Shaping a minibinder against CcgAII

The binder covers a surface of the Enterobacterales protein CcgAII where helices and loops present a mix of nonpolar and charged side chains. All structures and outcomes here are computed, and none has been tested by experiment.

Target: METFDTDKFRSELDILSRKIMPGCGLVFELYQRRLSAAIDNFVAGLPEEQQTLAFELARQEFDYRSAEEITDEIRRDTENGYCCHGLDRNCCPLGCGDLDQY

Starting 83-residue binder: SSEADKLARAIVKILEKNGVDNVSASEMKEVLKQGPPGMSKKQQKRFLAFFLLQKGAKHTKVTAALKSISPEFIAKAFVKALQ

In silico complex, binder last:
Amino acid sequence: METFDTDKFRSELDILSRKIMPGCGLVFELYQRRLSAAIDNFVAGLPEEQQTLAFELARQEFDYRSAEEITDEIRRDTENGYCCHGLDRNCCPLGCGDLDQY
Amino acid sequence: SSEADKLARAIVKILEKNGVDNVSASEMKEVLKQGPPGMSKKQQKRFLAFFLLQKGAKHTKVTAALKSISPEFIAKAFVKALQ
Repeated sequence: METFDTDKFRSELDILSRKIMPGCGLVFELYQRRLSAAIDNFVAGLPEEQQTLAFELARQEFDYRSAEEITDEIRRDTENGYCCHGLDRNCCPLGCGDLDQY
Repeated sequence: SSEADKLARAIVKILEKNGVDNVSASEMKEVLKQGPPGMSKKQQKRFLAFFLLQKGAKHTKVTAALKSISPEFIAKAFVKALQ
């Protein structure tokens, strides 16, 4: 098994993170969703034997969550009165609580 | 207020102790005021983490630094910044 270079991987993810940040404003959940999708694509290009370690590091250090996990978190948050941006639906600056969205 | 200033300075000192030195106390106080109301403690930590990343801090340092601050202390800082 080829040795997984964690420092190089961190540097690559930091580049992805810096590219994605300007479009997200102050909305962590938008950043997380977009960065996680970019990480999926990047890790798909790694040797298969490295992919599990890559995702684990991304989860621990870059808040990576799979698309399914993000969907599940949004569902749970919606059940608790939060919008898809992670805020109280009635307090979301994007107006999520003002819309009858289903 | 004086309490808001104290809490912002305390957060910045903890961040600096953990290698995150890219934010002044006045910048911290301002971002605490910008926090949307109704955030859970998880979301408050995420909001601050994202702010620090945007200011140029490294992910690993931000993660470590914010682990050293209790969620209750962060919540108090958000509340006091609006007073």

Every mutation is in the binder and is made on the baseline, the best design so far.

1. L15, in helix 1, has no steady contact with the target. Claim: the L15A variant is a better binder than the baseline. Agree or disagree? Disagree; it is predicted to bind far worse. No reliable complex emerges, perhaps because the leucine supports the binder's own fold.

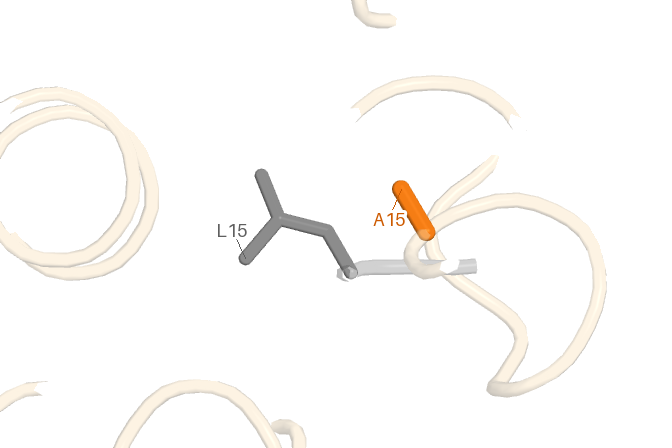
L15A on the earlier design's pose, with the old side chain gray and the new one orange; target residues, blue in close-ups, are too distant to appear. Throughout, dashed lines are the polar contacts of just the one model drawn; the text counts only contacts that most of the models share.

2. In helix 3, Q43 hydrogen-bonds to target E29 and touches G86, while F50 lies against target M21, C24, L26, V27, F28 and Y31. How does Q43R+F50L alter the interaction? The predicted interaction is enhanced, and this becomes the baseline. R43 forms a salt bridge with target E29, L50 touches target L26 and Y31, and binder H59 gains a hydrogen bond to target S17. Charge pairing or an easier fit could help, but neither mutation can be credited separately.

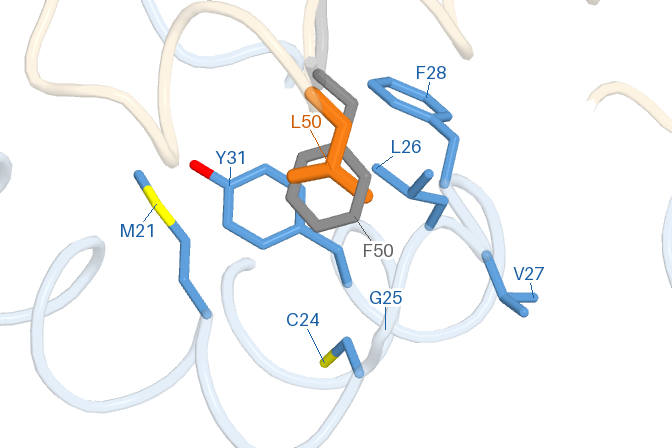
F50L with target M21, L26, F28 and Y31.

3. G56, in the loop after helix 3, grazes target R18. Does G56Y weaken or strengthen binding? It greatly weakens predicted binding. The variant has no convincing docked position; the loop may need glycine's small size or its unusual backbone angles.

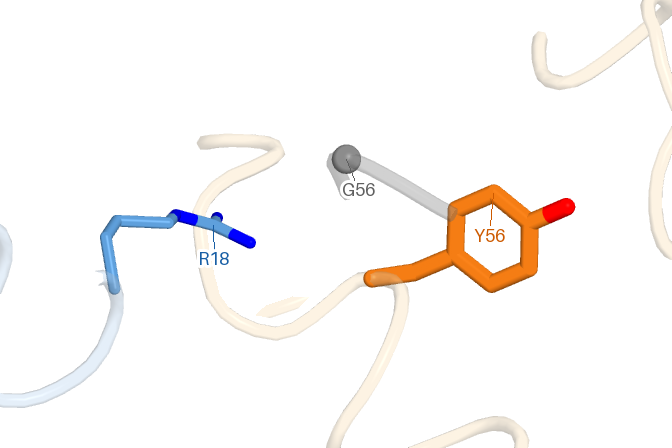
G56Y on the earlier pose, beside target R18.

4. F47, in helix 3, rests against target L26. Is F47I a better binder than the baseline? No, it is predicted to bind worse. Isoleucine hardly reaches that leucine, so the shorter side chain probably buries less nonpolar surface.

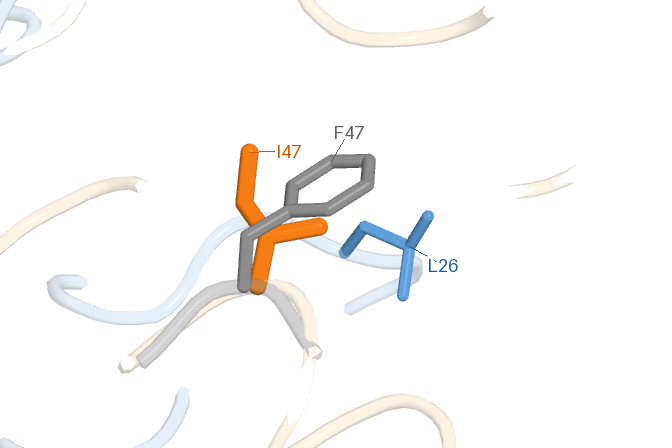
F47I beside target L26.

5. In helix 3, K42 and R46 both form salt bridges with target E73, and R46 also leans on target F28. What does K42M+R46K do to the interaction? It leaves it about unaltered in the model, so the baseline stays. M42 lies against target E73 and D77, while K46 touches target F28 and pairs with E29 and E73. Binder F47 loses target L26, among other shifts. Keeping a positive charge at 46 may explain the tolerance.

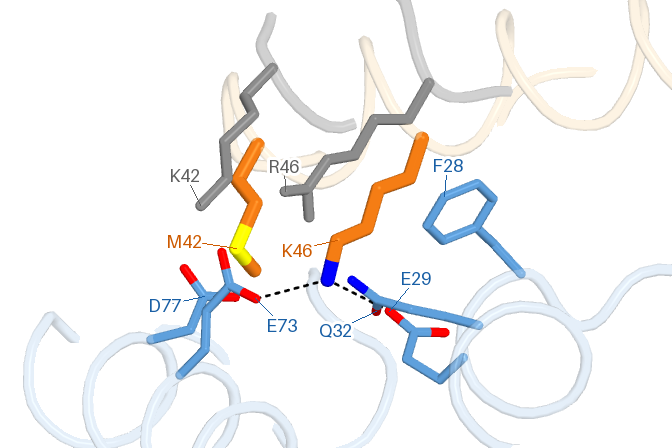
K42M+R46K with target F28, E29, E73 and D77.

6. Q54, in helix 3, touches target M21 and hydrogen-bonds to the backbone of target G25. Does Q54L weaken or strengthen binding? Predicted binding weakens sharply, with no dependable pose. Leucine cannot make that hydrogen bond and may leave a backbone group buried without a partner.

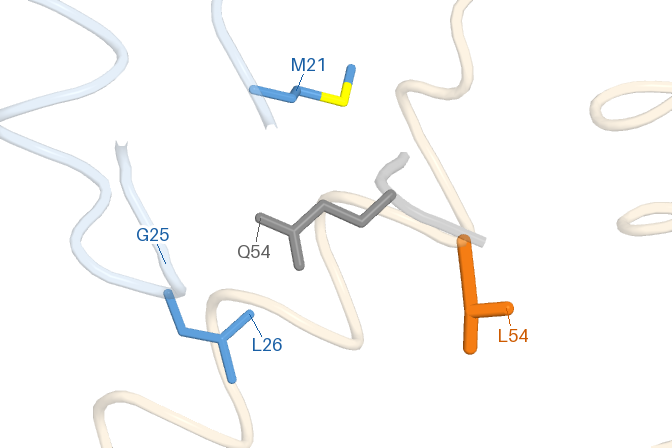
Q54L on the earlier pose, with target M21, G25 and L26.

7. R46 contacts target F28 and E73, and loop residue A57 makes a backbone hydrogen bond to target R18. Claim: R46Y+A57G improves on the baseline. Do you agree? The prediction disagrees: it is far worse and yields no trustworthy complex. Lost charge, a looser loop or both could be responsible.

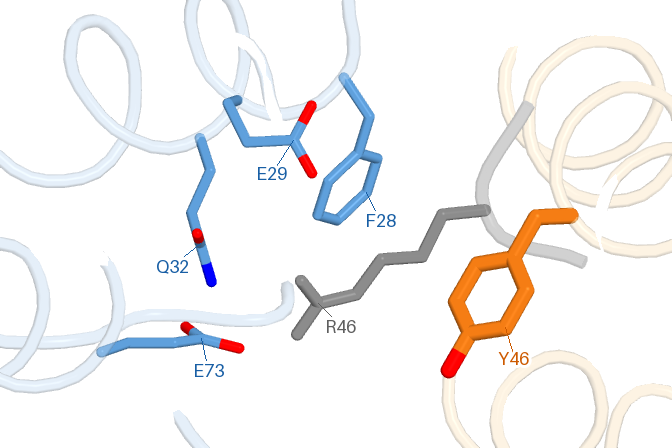
R46Y on the earlier pose, with target F28, E29 and E73.

8. K45, in helix 3, makes no lasting target contact. How does K45M alter the interaction? The modelled interaction is enhanced, and the mutation is carried forward. M45 makes no lasting contact either. Binder K58 now touches target D14, and binder H59 meets target Y31 and trades its hydrogen bond from target S17 to D63. The effect seems indirect, and the contacts do not reveal its cause.

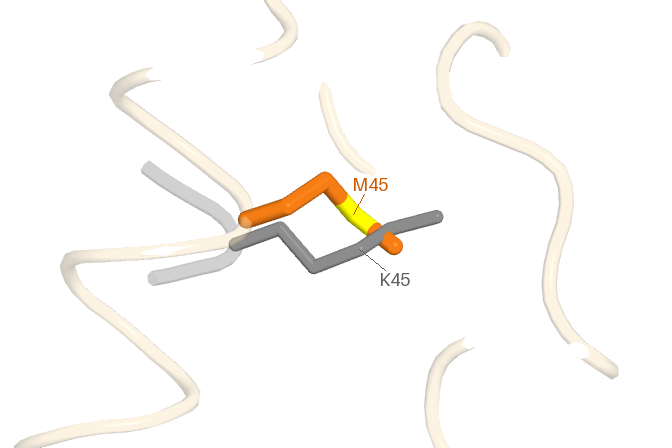
K45M, with no target residue close enough to draw.

9. A57 bonds through its backbone to target R18. Does A57G alone weaken or strengthen binding? It weakens predicted binding greatly. G57 holds no steady contact, although it has the same backbone groups, so alanine probably keeps the loop in shape. This mutation could account for variant 7 without R46Y.

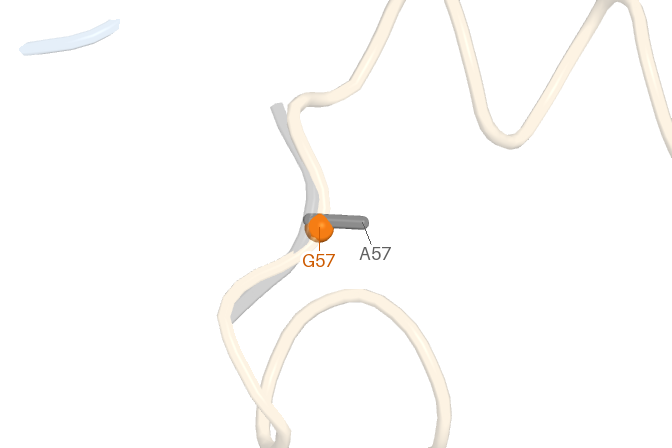
A57G, with no target residue within drawing range.

10. Loop residue P36 touches target L87, and T60, in helix 4, sits against target R10, E61 and F62. Is P36F+T60K better than the baseline? No, it is predicted to bind far worse. F36 keeps target L87, but K60 only brushes target E61. Binder K58 leaves target D14 and lies near the like-charged R18, while binder L50 and H59 also lose packing. Lysine may fit poorly, though losing proline's rigidity could matter too.

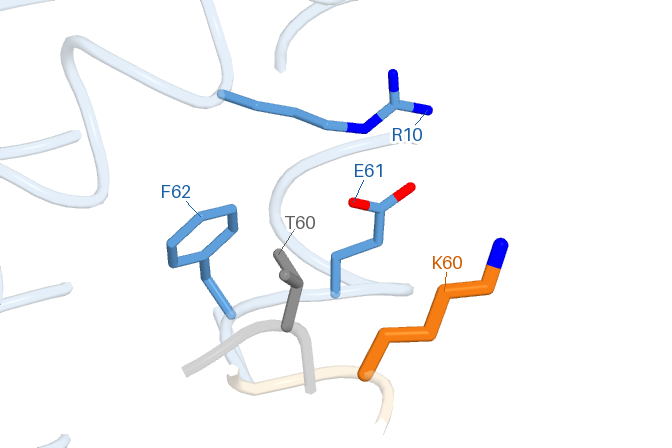
T60K with target R10, E61 and F62.

11. K42 now forms salt bridges with target E73 and D77. What does K42N do to the interaction? The computed interaction is diminished. N42 scarcely meets target E73. Since uncharged methionine is tolerated alongside R46K, the lost reach may matter as well as the lost charge.

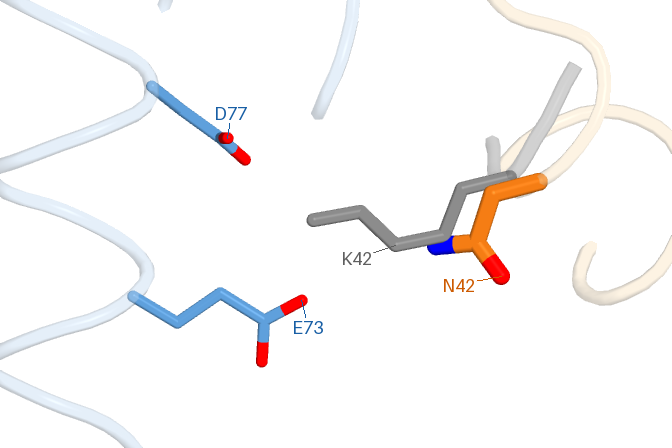
K42N with target E73 and D77.

12. L53, in helix 3, lies against target M21 and Y31 and makes a backbone hydrogen bond to target R18. Does L53I weaken or strengthen binding? It strengthens predicted binding and joins the baseline. I53 keeps the same partners, while binder T60 loses target R10. Isoleucine's branching may fit more snugly, but the contacts alone do not explain the gain.

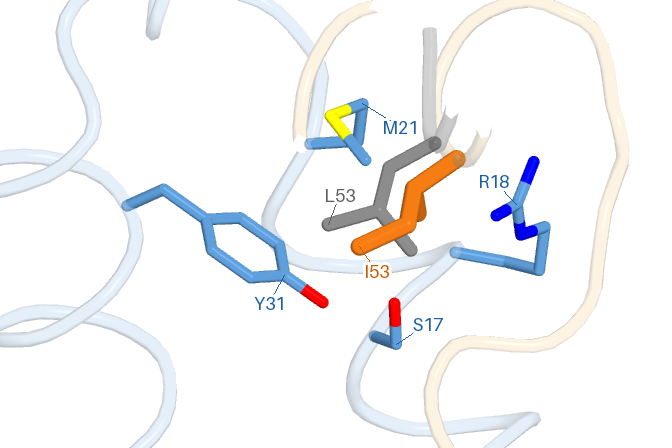
L53I with target R18, M21 and Y31.

13. G56 lies at the edge of target R18. Claim: G56N beats the baseline. Agree or disagree? Disagree; it is predicted to bind far worse, with no credible docking. Asparagine is much smaller than tyrosine yet fares similarly, suggesting that this loop needs glycine itself.

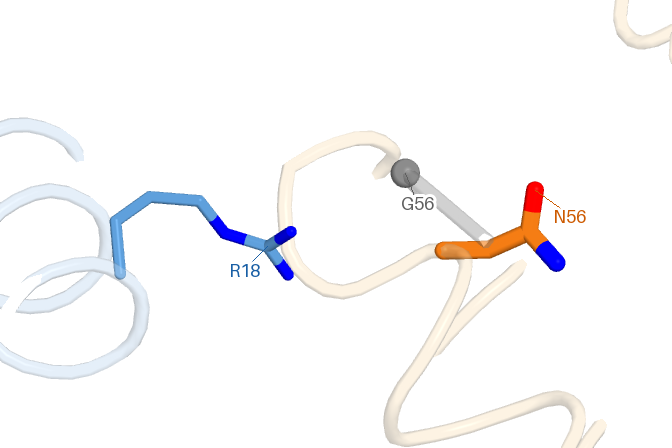
G56N on the earlier pose, beside target R18.

14. L50 now touches target M21, L26, V27, F28 and Y31. How does L50A alter the interaction? The predicted interaction is essentially unchanged, and leucine stays. A50 keeps only target L26 and F28. Its binder neighbors may compensate: A49 reaches target F28, F51 reaches target L26, and Q54 bonds to the backbone of target M21.

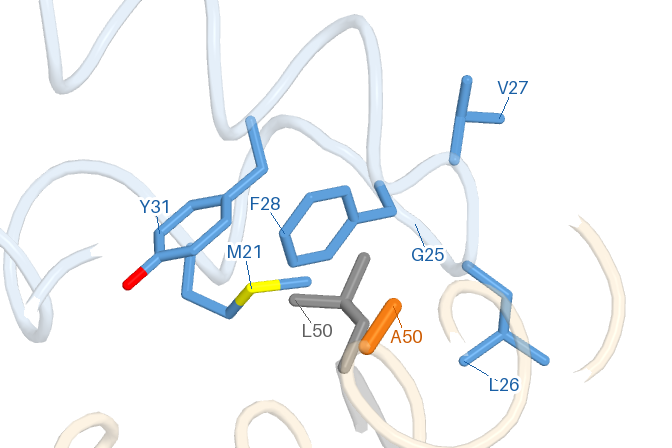
L50A with target M21, L26, F28 and Y31.

15. R46 rests on target F28 and now pairs with target E29 and E73. Does R46L weaken or strengthen binding? Predicted binding is much weaker. L46 keeps target F28 but forms no salt bridges, and binder K42 loses its bridge to target D77. Nonpolar contact apparently cannot replace charge between these acidic residues.

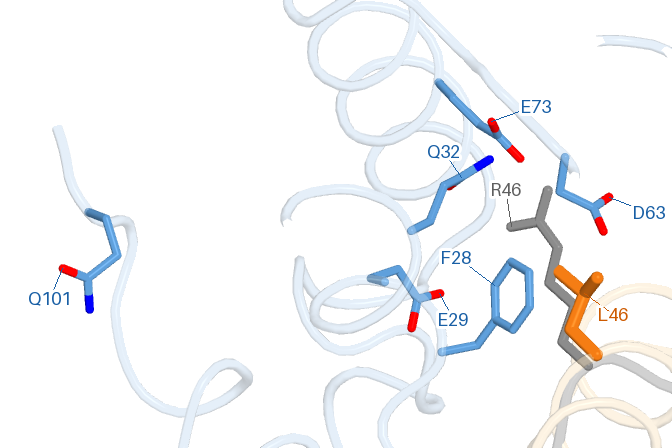
R46L with target F28, E29 and E73.

16. R43 forms a salt bridge with target E29. Is R43T a better binder than the baseline? No, it is predicted to be about equal, and arginine stays. T43 instead touches target G86 and hydrogen-bonds to its backbone, which may offset the lost bridge.

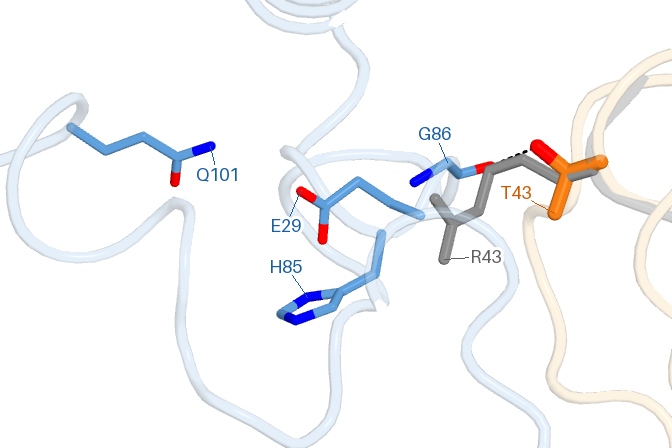
R43T with target E29, H85 and G86.

17. R46 links target E29 and E73 while lying against F28. What does R46M do to the interaction? The modelled interaction is greatly diminished. As with leucine, contact with target F28 survives but the salt bridges go, including the one from binder K42 to target D77. Methionine is long and flexible, so charge is probably what is missing.

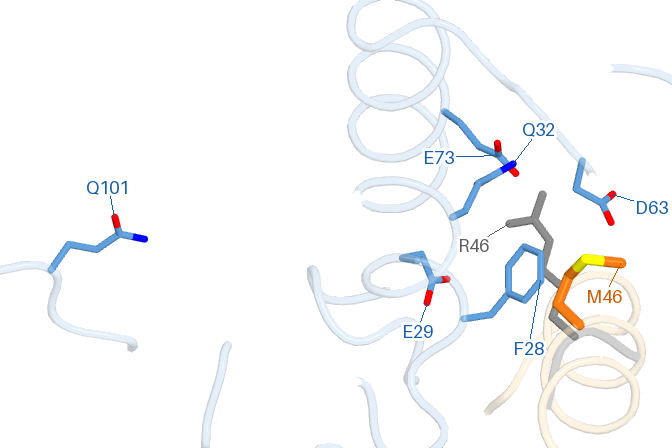
R46M with target F28, E29 and E73.

The best design overall is variant 12, carrying Q43R+K45M+F50L+L53I. It is predicted to bind far better than the start, with a confidently modelled interface.

Final binder: SSEADKLARAIVKILEKNGVDNVSASEMKEVLKQGPPGMSKKRQMRFLALFLIQKGAKHTKVTAALKSISPEFIAKAFVKALQ

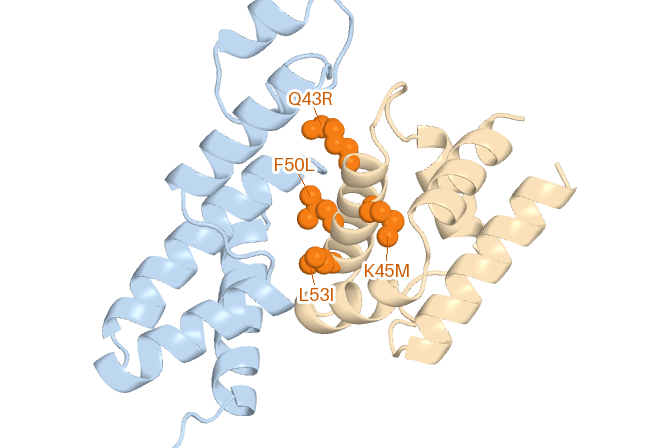
The final complex, with the target pale blue, the binder pale orange and the side chains changed from the start shown as orange spheres.

The predictions favor a binder that meets the target's acidic E29, E73 and D77 with a positive charge at 46 and a long side chain at 42. Position 43 accepts arginine or threonine. Against the target's nonpolar M21, L26, F28 and Y31, they favor phenylalanine at 47 and isoleucine at 53, while 50 accepts leucine or alanine. Binder Q54 supplies a polar partner for the backbone of target G25, and binder H59 and T60 extend the interface across target Y31 and E61 to D63.

They also favor keeping G56 and A57 in the binder's loop beside target R18 and, away from the interface, L15 and M45. The changes to avoid are nonpolar replacements at 46 or 54, shorter side chains such as asparagine at 42, isoleucine at 47 or alanine at 15, any side chain at 56, glycine at 57, and the combination P36F+T60K.